# Fitting an antibody to a methyltransferase DNA binding domain

The antibody covered a largely helical surface on the DNA binding domain of 6-O-methylguanine DNA methyltransferase from Alphaproteobacteria. There, an acidic stretch lay beside a helix bearing both charged and nonpolar side chains.

Target sequence: MRRALLGYVGEIPVGSVVEVATLAEALNLPARHVAHILSRLGDDEAELLPWHRVIPRGGAFTKAQMGRPRTIRQIGLLQAEGVPFVDGDRLDMASVTCWQPPDTHLSTFWADLEDDEPA

Starting antibody Fv: VH: QVQLVQSGAEVKKPGASVKVSCKASGYTFTDYFINWVRQATGQGLEWMGWMNLGNGVTGYAQKFQGRVTMTRNTSISTAYMELSSLRSEDTAVYYCARGGPLSTTSYLYGMDVWGQGTTVTVSS VL: QSVLTQPPSVSAAPGQKVTISCSGSSSNVGLGSVYWYQQLPGTAPKLLIYSNKKRPSGIPDRFSGSKSGTSATLGITGLQTGDEADYYCGTYDSTRKNYIVFGGGTKLTVL

Computed backbone of the complex, before any changes:
Amino acid sequence: MRRALLGYVGEIPVGSVVEVATLAEALNLPARHVAHILSRLGDDEAELLPWHRVIPRGGAFTKAQMGRPRTIRQIGLLQAEGVPFVDGDRLDMASVTCWQPPDTHLSTFWADLEDDEPA
Amino acid sequence: QVQLVQSGAEVKKPGASVKVSCKASGYTFTDYFINWVRQATGQGLEWMGWMNLGNGVTGYAQKFQGRVTMTRNTSISTAYMELSSLRSEDTAVYYCARGGPLSTTSYLYGMDVWGQGTTVTVSS
Amino acid sequence: QSVLTQPPSVSAAPGQKVTISCSGSSSNVGLGSVYWYQQLPGTAPKLLIYSNKKRPSGIPDRFSGSKSGTSATLGITGLQTGDEADYYCGTYDSTRKNYIVFGGGTKLTVL
């Protein structure tokens, strides 16, 4: 599960975004589980993986999310990549480039069930 | 071999503008960010802004918003910083510094290669 | 009025160890990556530590970095007179999107 998710995240191009729900559907996971995995990235993983390109539904951050330093960093990273915003808490979804995960995830699903991250 | 070479020292009067150049060599210019940082004599480092050299998007420190303009010429791998409406407190050494590669988040805000600095003196 | 607080100076004898602190908040140091820069007299800054604790090629392992909560630390062991410099921490500050902030700097003297 985790390896397949991080594999998809690593393929999101600079300046493109994907909704959490789109990744969750591609992996046959609850959206909450995807968000949880991404929220628990170690510092080294967060430096290497474009986690910031995974956005909430409709590109809109809740008021609670806007209170989190990680969300504000995410917005700053997206803006640095040229991702357009309507205002400080919402992406311009009419203008952004949405990335789609490839349809070949079934073969990686088995491999990912056997992978564990060392604690 | 990775190198940033800046334009020479400038002496300006209050109210003028200065444009500092930063020529990159030894790497793919458009794969990286560039930052501009200044330092007044005996003072600390002050971040002015960055540019995504791949697409030209900029982010300026609020203190300089409206006075700073960052541009680039990708065909000669050169970044520029122009500061207008100069005052005596703008007297400083101005550095360009390479930010991280666009392909990762780890280097967006780190500055791994620095230019030699450009002294700008603003006096009447 | 630096966003990141560093001691203005530290000193130690050659061969000794020193640490330099960098205190921030949950919106900057607590967010993630802290970078350290060495500025020798009359020169441009040089990247010393990136990603809290990693060293660029050519930086000896007697330079180390760590982070805990909203505070970061640069450690220098085996002090040499050539280590006399100003040291700056820097990081992203989420209270102002796309902002990079520096500490006020620490002057290291090797006595």

Binding was never measured, and every structure and outcome here is a computed prediction. Residues are numbered sequentially along each chain, without an antibody numbering scheme.

## Step 1

Changing heavy-chain Leu102 to Trp and Thr105 to Ser, with light-chain Ser33 to Asn and Tyr92 to Trp, was expected to weaken the complex greatly. Heavy-chain Thr105 had hydrogen-bonded to the backbone of target Ala46 and Glu47, while light-chain Tyr92 had rested against target Arg73. The variant could not be placed reliably, so crowding by the tryptophans was only a possible cause. The starting design stayed.

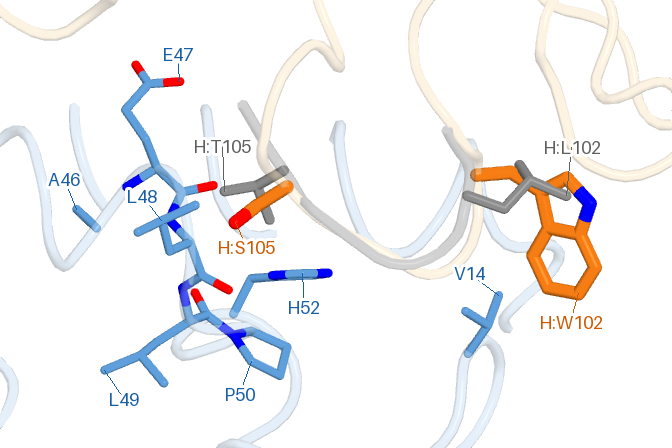
Heavy-chain Thr105 to Ser and Leu102 to Trp are overlaid on the earlier pose, with old side chains gray, new ones orange, and target residues, including Val14, Ala46 and Glu47, blue. Only one of the repeated predictions is pictured each time, with dashes for its possible hydrogen bonds; the text goes by what most predictions agree on, which may be fewer bonds.

## Step 2

As a result of changing heavy-chain Ser103 to Leu and light-chain Leu31 to Tyr, predicted affinity fell sharply. The light-chain leucine had nestled against target Pro69, Arg70 and Arg73, where a ring may have fitted poorly. No dependable pose emerged, and both changes were dropped.

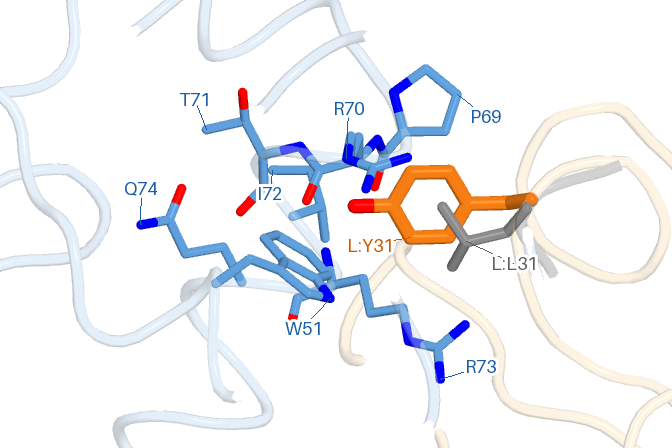
Light-chain Leu31 to Tyr is overlaid on the earlier pose near target Pro69, Arg70 and Arg73.

## Step 3

The variant with heavy-chain Asn55 to Asp and Leu108 to Glu, plus light-chain Tyr35 to Phe and Tyr92 to Val, was predicted to bind far worse and was discarded. Heavy-chain Leu108 had lain against target Leu77. Burying a charge there would probably be costly, although the new arrangement was uncertain.

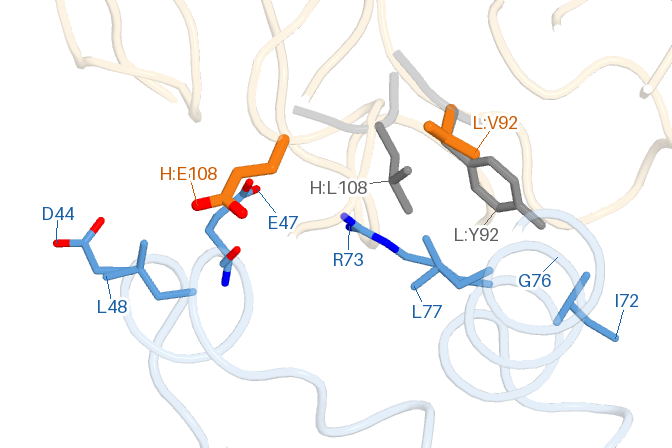
Heavy-chain Leu108 to Glu and light-chain Tyr92 to Val are overlaid on the earlier pose near target Arg73 and Leu77.

## Step 4

Once light-chain Ser33 to Asn, Lys54 to Arg and Asn98 to Arg were in the sequence, computed affinity was lower. The original residues had met target Glu47, Asp44 and Gly76, respectively. Each replacement was larger, but without a trustworthy pose the cause remained open. None was kept.

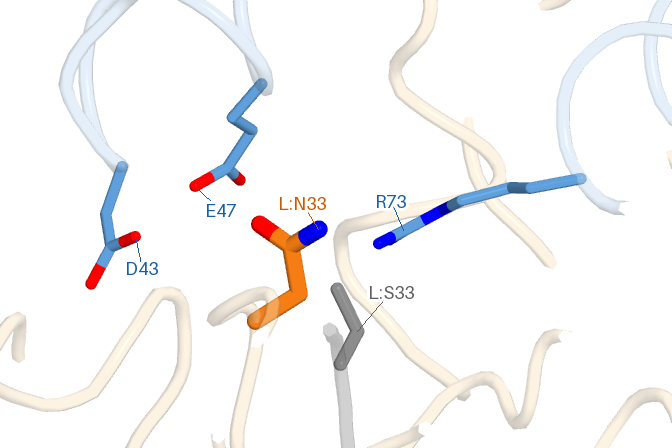
Light-chain Ser33 to Asn is shown with target Asp43, Glu47 and Arg73.

## Step 5

Changing heavy-chain Tyr107 to Phe and Gly110 to Arg, with light-chain Gly32 to Glu, was expected to strengthen the complex. Heavy-chain Phe107 settled against target Leu77, whereas the tyrosine had made no lasting contact. Light-chain Glu32 formed a salt bridge with target Arg73, which glycine had only grazed, and heavy-chain Arg110 brushed target Pro118.

Elsewhere, light-chain Leu31 lost its packing against target Arg70 and Arg73, and light-chain Lys54 traded target Asp44 for Asp116. The added nonpolar contact and charge pair plausibly drove the gain, though neither was tested alone. This became the best design so far.

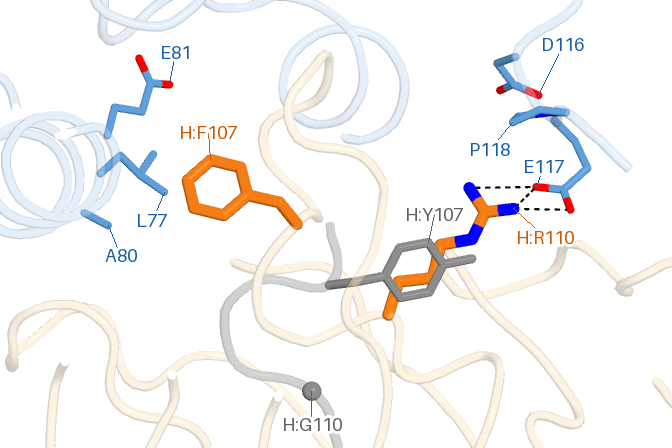
Heavy-chain Tyr107 to Phe and Gly110 to Arg are shown with target Leu77, Ala80 and Pro118.

## Step 6

As a result of changing light-chain Glu32 to Lys and Asn98 to Ile, modelled affinity dropped steeply. The charge reversal removed the salt bridge to target Arg73 and probably introduced repulsion. Isoleucine still touched target Gly76, but its side chain could not hydrogen-bond to that backbone as asparagine had. Both changes were rejected.

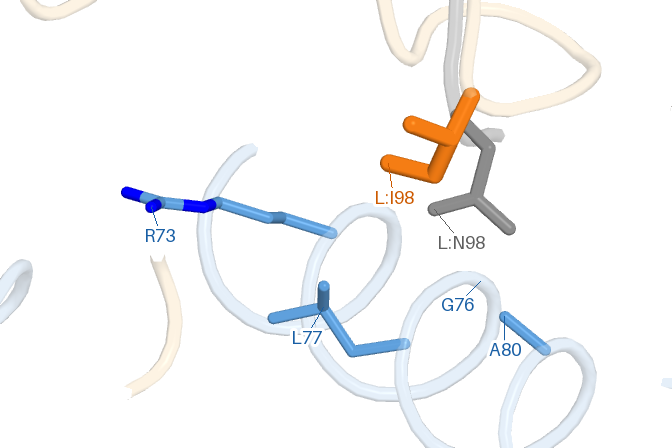
Light-chain Asn98 to Ile is shown with target Gly76 and Leu77.

## Step 7

The variant with heavy-chain Ser103 to Gly and Ser106 to Gly, plus light-chain Leu31 to Ile and Ser51 to Leu, was predicted to bind about as well. Light-chain Ile31 stayed against target Pro69 and added a backbone hydrogen bond to target Arg70. Light-chain Leu51 replaced a hydrogen bond to target Glu47 with packing. These exchanges may have balanced, and the step 5 design stayed.

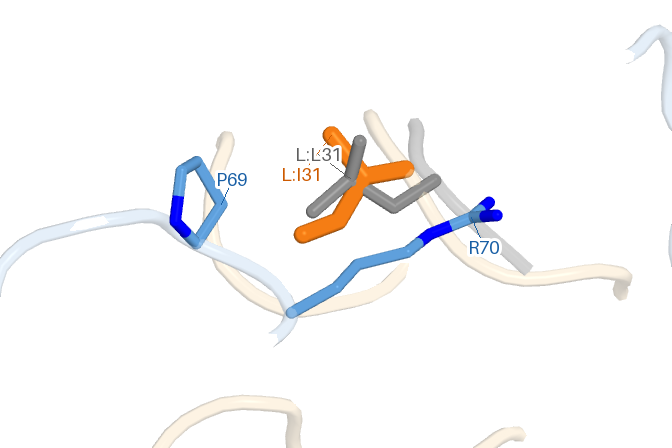
Light-chain Leu31 to Ile is shown with target Pro69 and Arg70.

## Step 8

Once light-chain Gly30 to Asp and Lys97 to Leu were in place, expected affinity was essentially unchanged. The aspartate found no steady partner. Leucine gave up the lysine's salt bridge to target Asp89 but lay against target Ile72 and Ile75, perhaps compensating through hydrophobic contact. Neither change was carried forward.

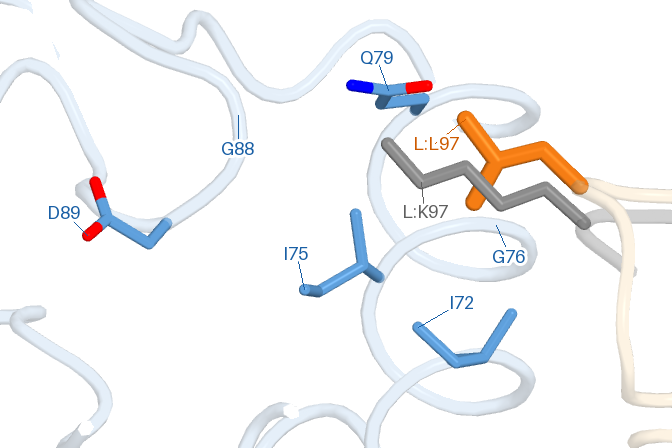
Light-chain Lys97 to Leu is shown with target Ile72, Ile75 and Asp89.

## Step 9

Changing heavy-chain Thr105 to Gly and Ser106 to Asn was expected to strengthen the complex. Glycine surrendered the threonine's hydrogen bonds to target Ala46 and Glu47 and its packing against target Pro50 and His52. Asparagine bonded to the target Ala46 backbone, whereas serine had leaned on target Glu47. Light-chain Lys97 also gained a hydrogen bond to target Gln79.

With so much lost, contacts alone did not explain the gain; glycine may have let the loop relax. This became the best design so far.

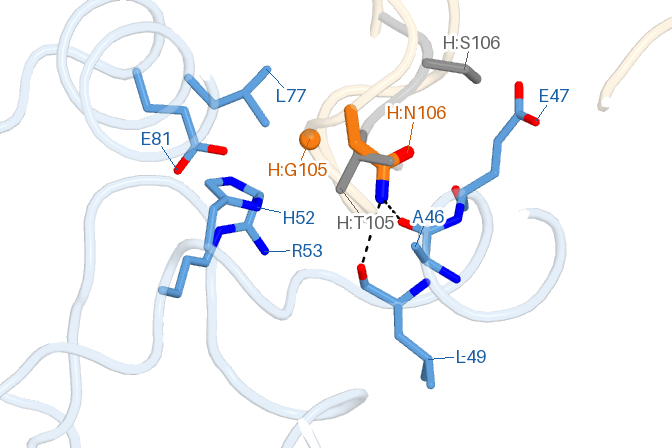
Heavy-chain Thr105 to Gly and Ser106 to Asn are shown with target Ala46, Glu47 and His52.

## Step 10

As a result of changing heavy-chain Thr104 to Arg and light-chain Tyr92 to Pro, predicted affinity decreased. Arginine exchanged packing against target Leu48 for a salt bridge with target Asp116. Proline still met target Arg73, but its smaller surface and constrained backbone may have served less well than tyrosine. The pair was set aside.

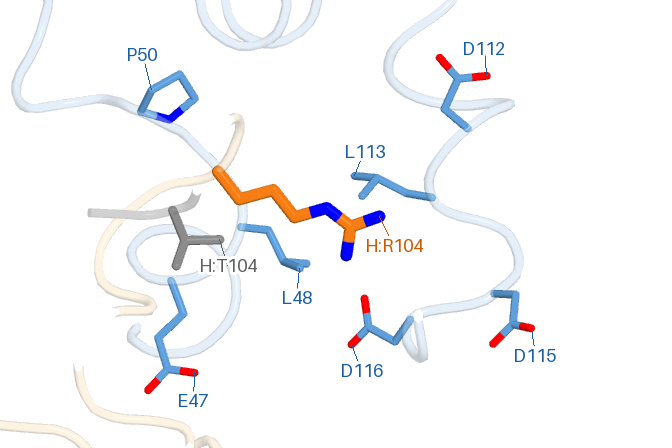
Heavy-chain Thr104 to Arg is shown with target Leu48 and Asp116.

## Step 11

The variant with heavy-chain Asn106 to Gly and Tyr109 to Glu was predicted to bind far worse and was dropped. It lacked the amide that had bonded to target Ala46, and it had no reliable pose. Glycine at heavy-chain position 106 had been tolerated in step 7, so suspicion also fell on the newly adjacent glycines or on replacing the tyrosine, although that residue had made no steady target contact.

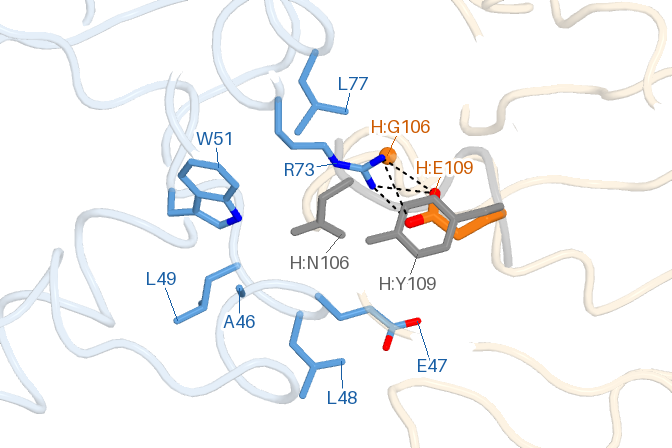
Heavy-chain Asn106 to Gly and Tyr109 to Glu are shown with target Ala46, Glu47 and Trp51.

## Step 12

Once heavy-chain Ser103 to Asn and light-chain Ser51 to Arg and Asn98 to Leu were present, computed affinity stayed about level. Arginine turned a hydrogen bond with target Glu47 into a salt bridge, while leucine lay against target Gly76 and Leu77 without the former hydrogen bond. Lost bonds to target Asp43 and Arg53 may have offset the gains. The step 9 design remained.

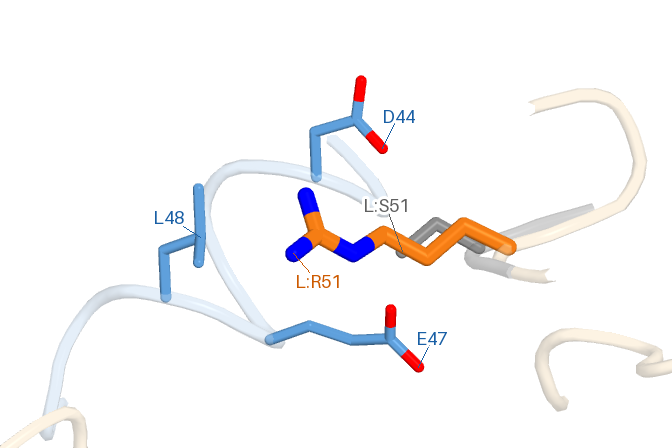
Light-chain Ser51 to Arg is shown with target Asp44, Glu47 and Leu48.

## Step 13

Changing heavy-chain Tyr109 to His, with light-chain Leu31 to Ser, Ser94 to Asp and Asn98 to Gly, was expected to weaken the complex severely. In the light chain, Asp94 gained packing against target Pro69, but Ser31 only skimmed that proline and Gly98 lost target Gly76. Smaller side chains probably left this helix poorly covered, though the histidine could have mattered indirectly. Nothing was kept.

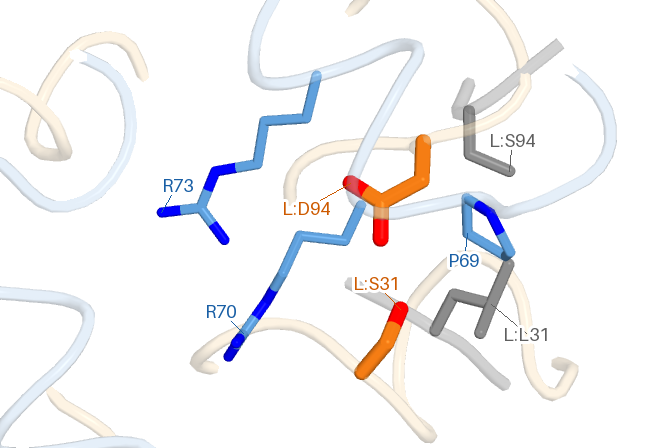
Light-chain Leu31 to Ser and Ser94 to Asp are shown with target Pro69, Arg70 and Arg73.

## Step 14

As a result of changing heavy-chain Val57 to His and Tyr109 to Thr, with light-chain Ser94 to Leu and Thr95 to Trp, modelled affinity fell greatly. The old residues had at most grazed the target, and the variant could not be positioned with confidence. Bulk near target Ile72, or lost loop support from the tyrosine, might have been responsible. The variant was discarded.

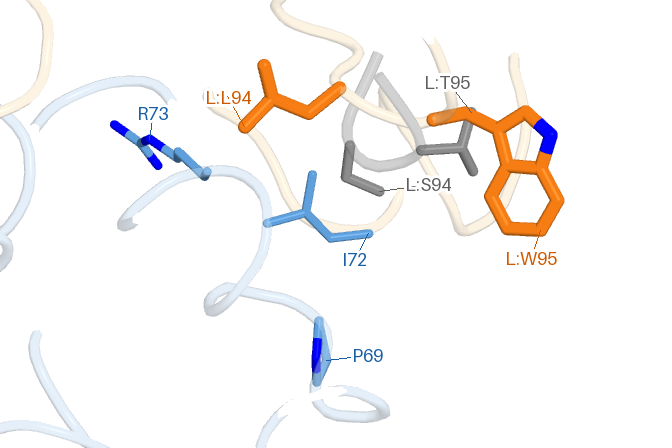
Light-chain Ser94 to Leu and Thr95 to Trp are overlaid on the earlier pose near target Pro69 and Ile72.

## Step 15

The variant with heavy-chain Ser103 to Thr, Thr104 to Ile and Asn106 to Ser, plus light-chain Leu31 to Pro, was predicted to bind much worse and was rejected. Packing against target Leu48 and Pro69 survived, but hydrogen bonds to target Arg53 and Ala46 disappeared. Those losses, or strain from the new proline, may have outweighed gains that included a salt bridge from heavy-chain Arg110 to target Glu47.

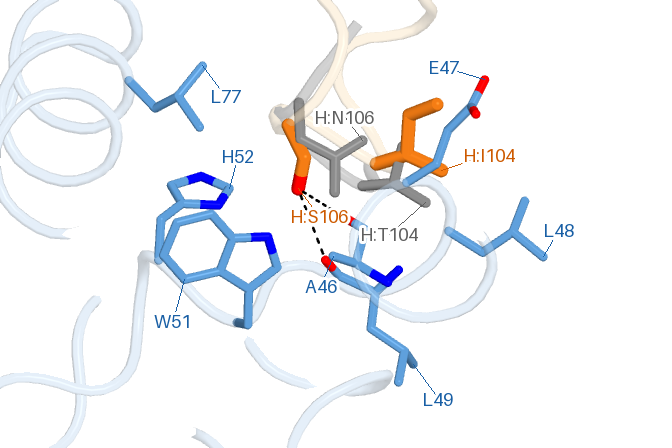
Heavy-chain Asn106 to Ser and Thr104 to Ile are shown with target Ala46, Glu47 and Leu48.

## Step 16

Once light-chain Ser33 to Asp, Asn52 to Gln and Arg96 to Ala were in the sequence, expected affinity was far lower. Light-chain Asn52 had hydrogen-bonded to target Asp43, and the serine had sat near target Asp43 and Glu47. Another acid there could have caused repulsion, but no reliable pose confirmed this. The step 9 design stayed.

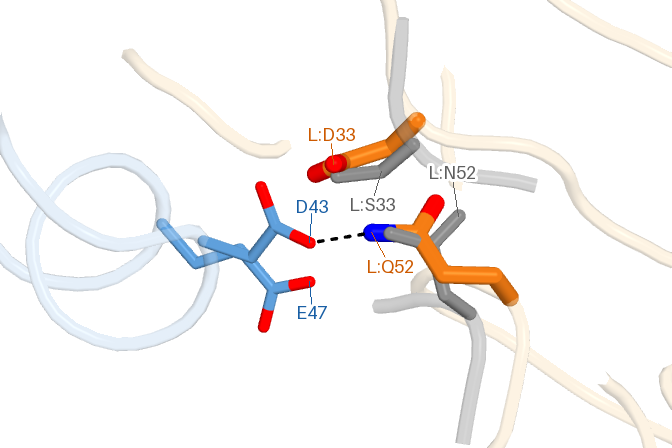
Light-chain Ser33 to Asp and Asn52 to Gln are shown with target Asp43 and Glu47.

## Step 17

Changing heavy-chain Phe33 to Leu, Asn55 to Lys, Val57 to Ile and Thr104 to Arg was expected to strengthen the complex, and all were kept. The leucine loosened contact with target Ala80, the lysine lost a hydrogen bond to the target Glu81 backbone, and the isoleucine remained peripheral. Arginine preserved packing against target Leu48.

Nearby, heavy-chain Gly105 gained backbone-to-backbone hydrogen bonds with target Glu47 and Leu49, suggesting a better-seated loop. The same arginine had accompanied a loss in step 10, so it could not be credited alone.

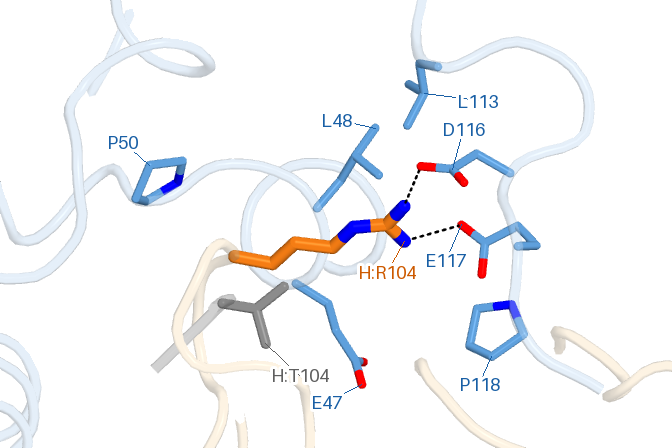
Heavy-chain Thr104 to Arg is shown with target Glu47, Leu48 and Pro50.

## The resulting design

The step 17 design was the best overall, with predicted binding far better than at the start. It combined the changes from steps 5, 9 and 17.

Final sequence: VH: QVQLVQSGAEVKKPGASVKVSCKASGYTFTDYLINWVRQATGQGLEWMGWMNLGKGITGYAQKFQGRVTMTRNTSISTAYMELSSLRSEDTAVYYCARGGPLSRGNFLYRMDVWGQGTTVTVSS VL: QSVLTQPPSVSAAPGQKVTISCSGSSSNVGLESVYWYQQLPGTAPKLLIYSNKKRPSGIPDRFSGSKSGTSATLGITGLQTGDEADYYCGTYDSTRKNYIVFGGGTKLTVL

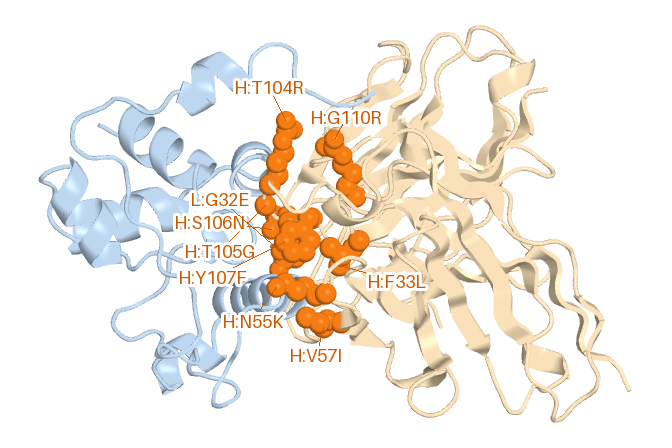
The final complex shows the target in pale blue and the antibody in pale orange, with side chains that differ from the start as orange spheres.

## What this target wanted

Along the target helix from Pro69 to Glu81, the predictions favored an acid at light-chain position 32 facing target Arg73, with light-chain Tyr92 alongside. They favored nonpolar cover for target Leu77 and Ala80, supplied by heavy-chain Trp50, Phe107 and Leu108. Leucine or isoleucine suited light-chain position 31, and asparagine or leucine suited light-chain position 98.

At the acidic stretch, the favored design used heavy-chain Gly105 to bond with the target backbone and heavy-chain Asn106 to meet target Ala46 and Trp51. Donors and positive charges answered the acids: heavy-chain Arg110 and light-chain Tyr35 and Ser51 engaged target Glu47, while light-chain Asn52 and Lys67 engaged target Asp43.

The predictions disfavored variants that put lysine opposite target Arg73, or acids at heavy-chain position 108 or light-chain position 33. Every variant replacing light-chain Ser33, light-chain Tyr92 or heavy-chain Tyr109 also fared worse. Because changes always came in groups, these preferences remained inferences, but they argued for leaving those residues in place.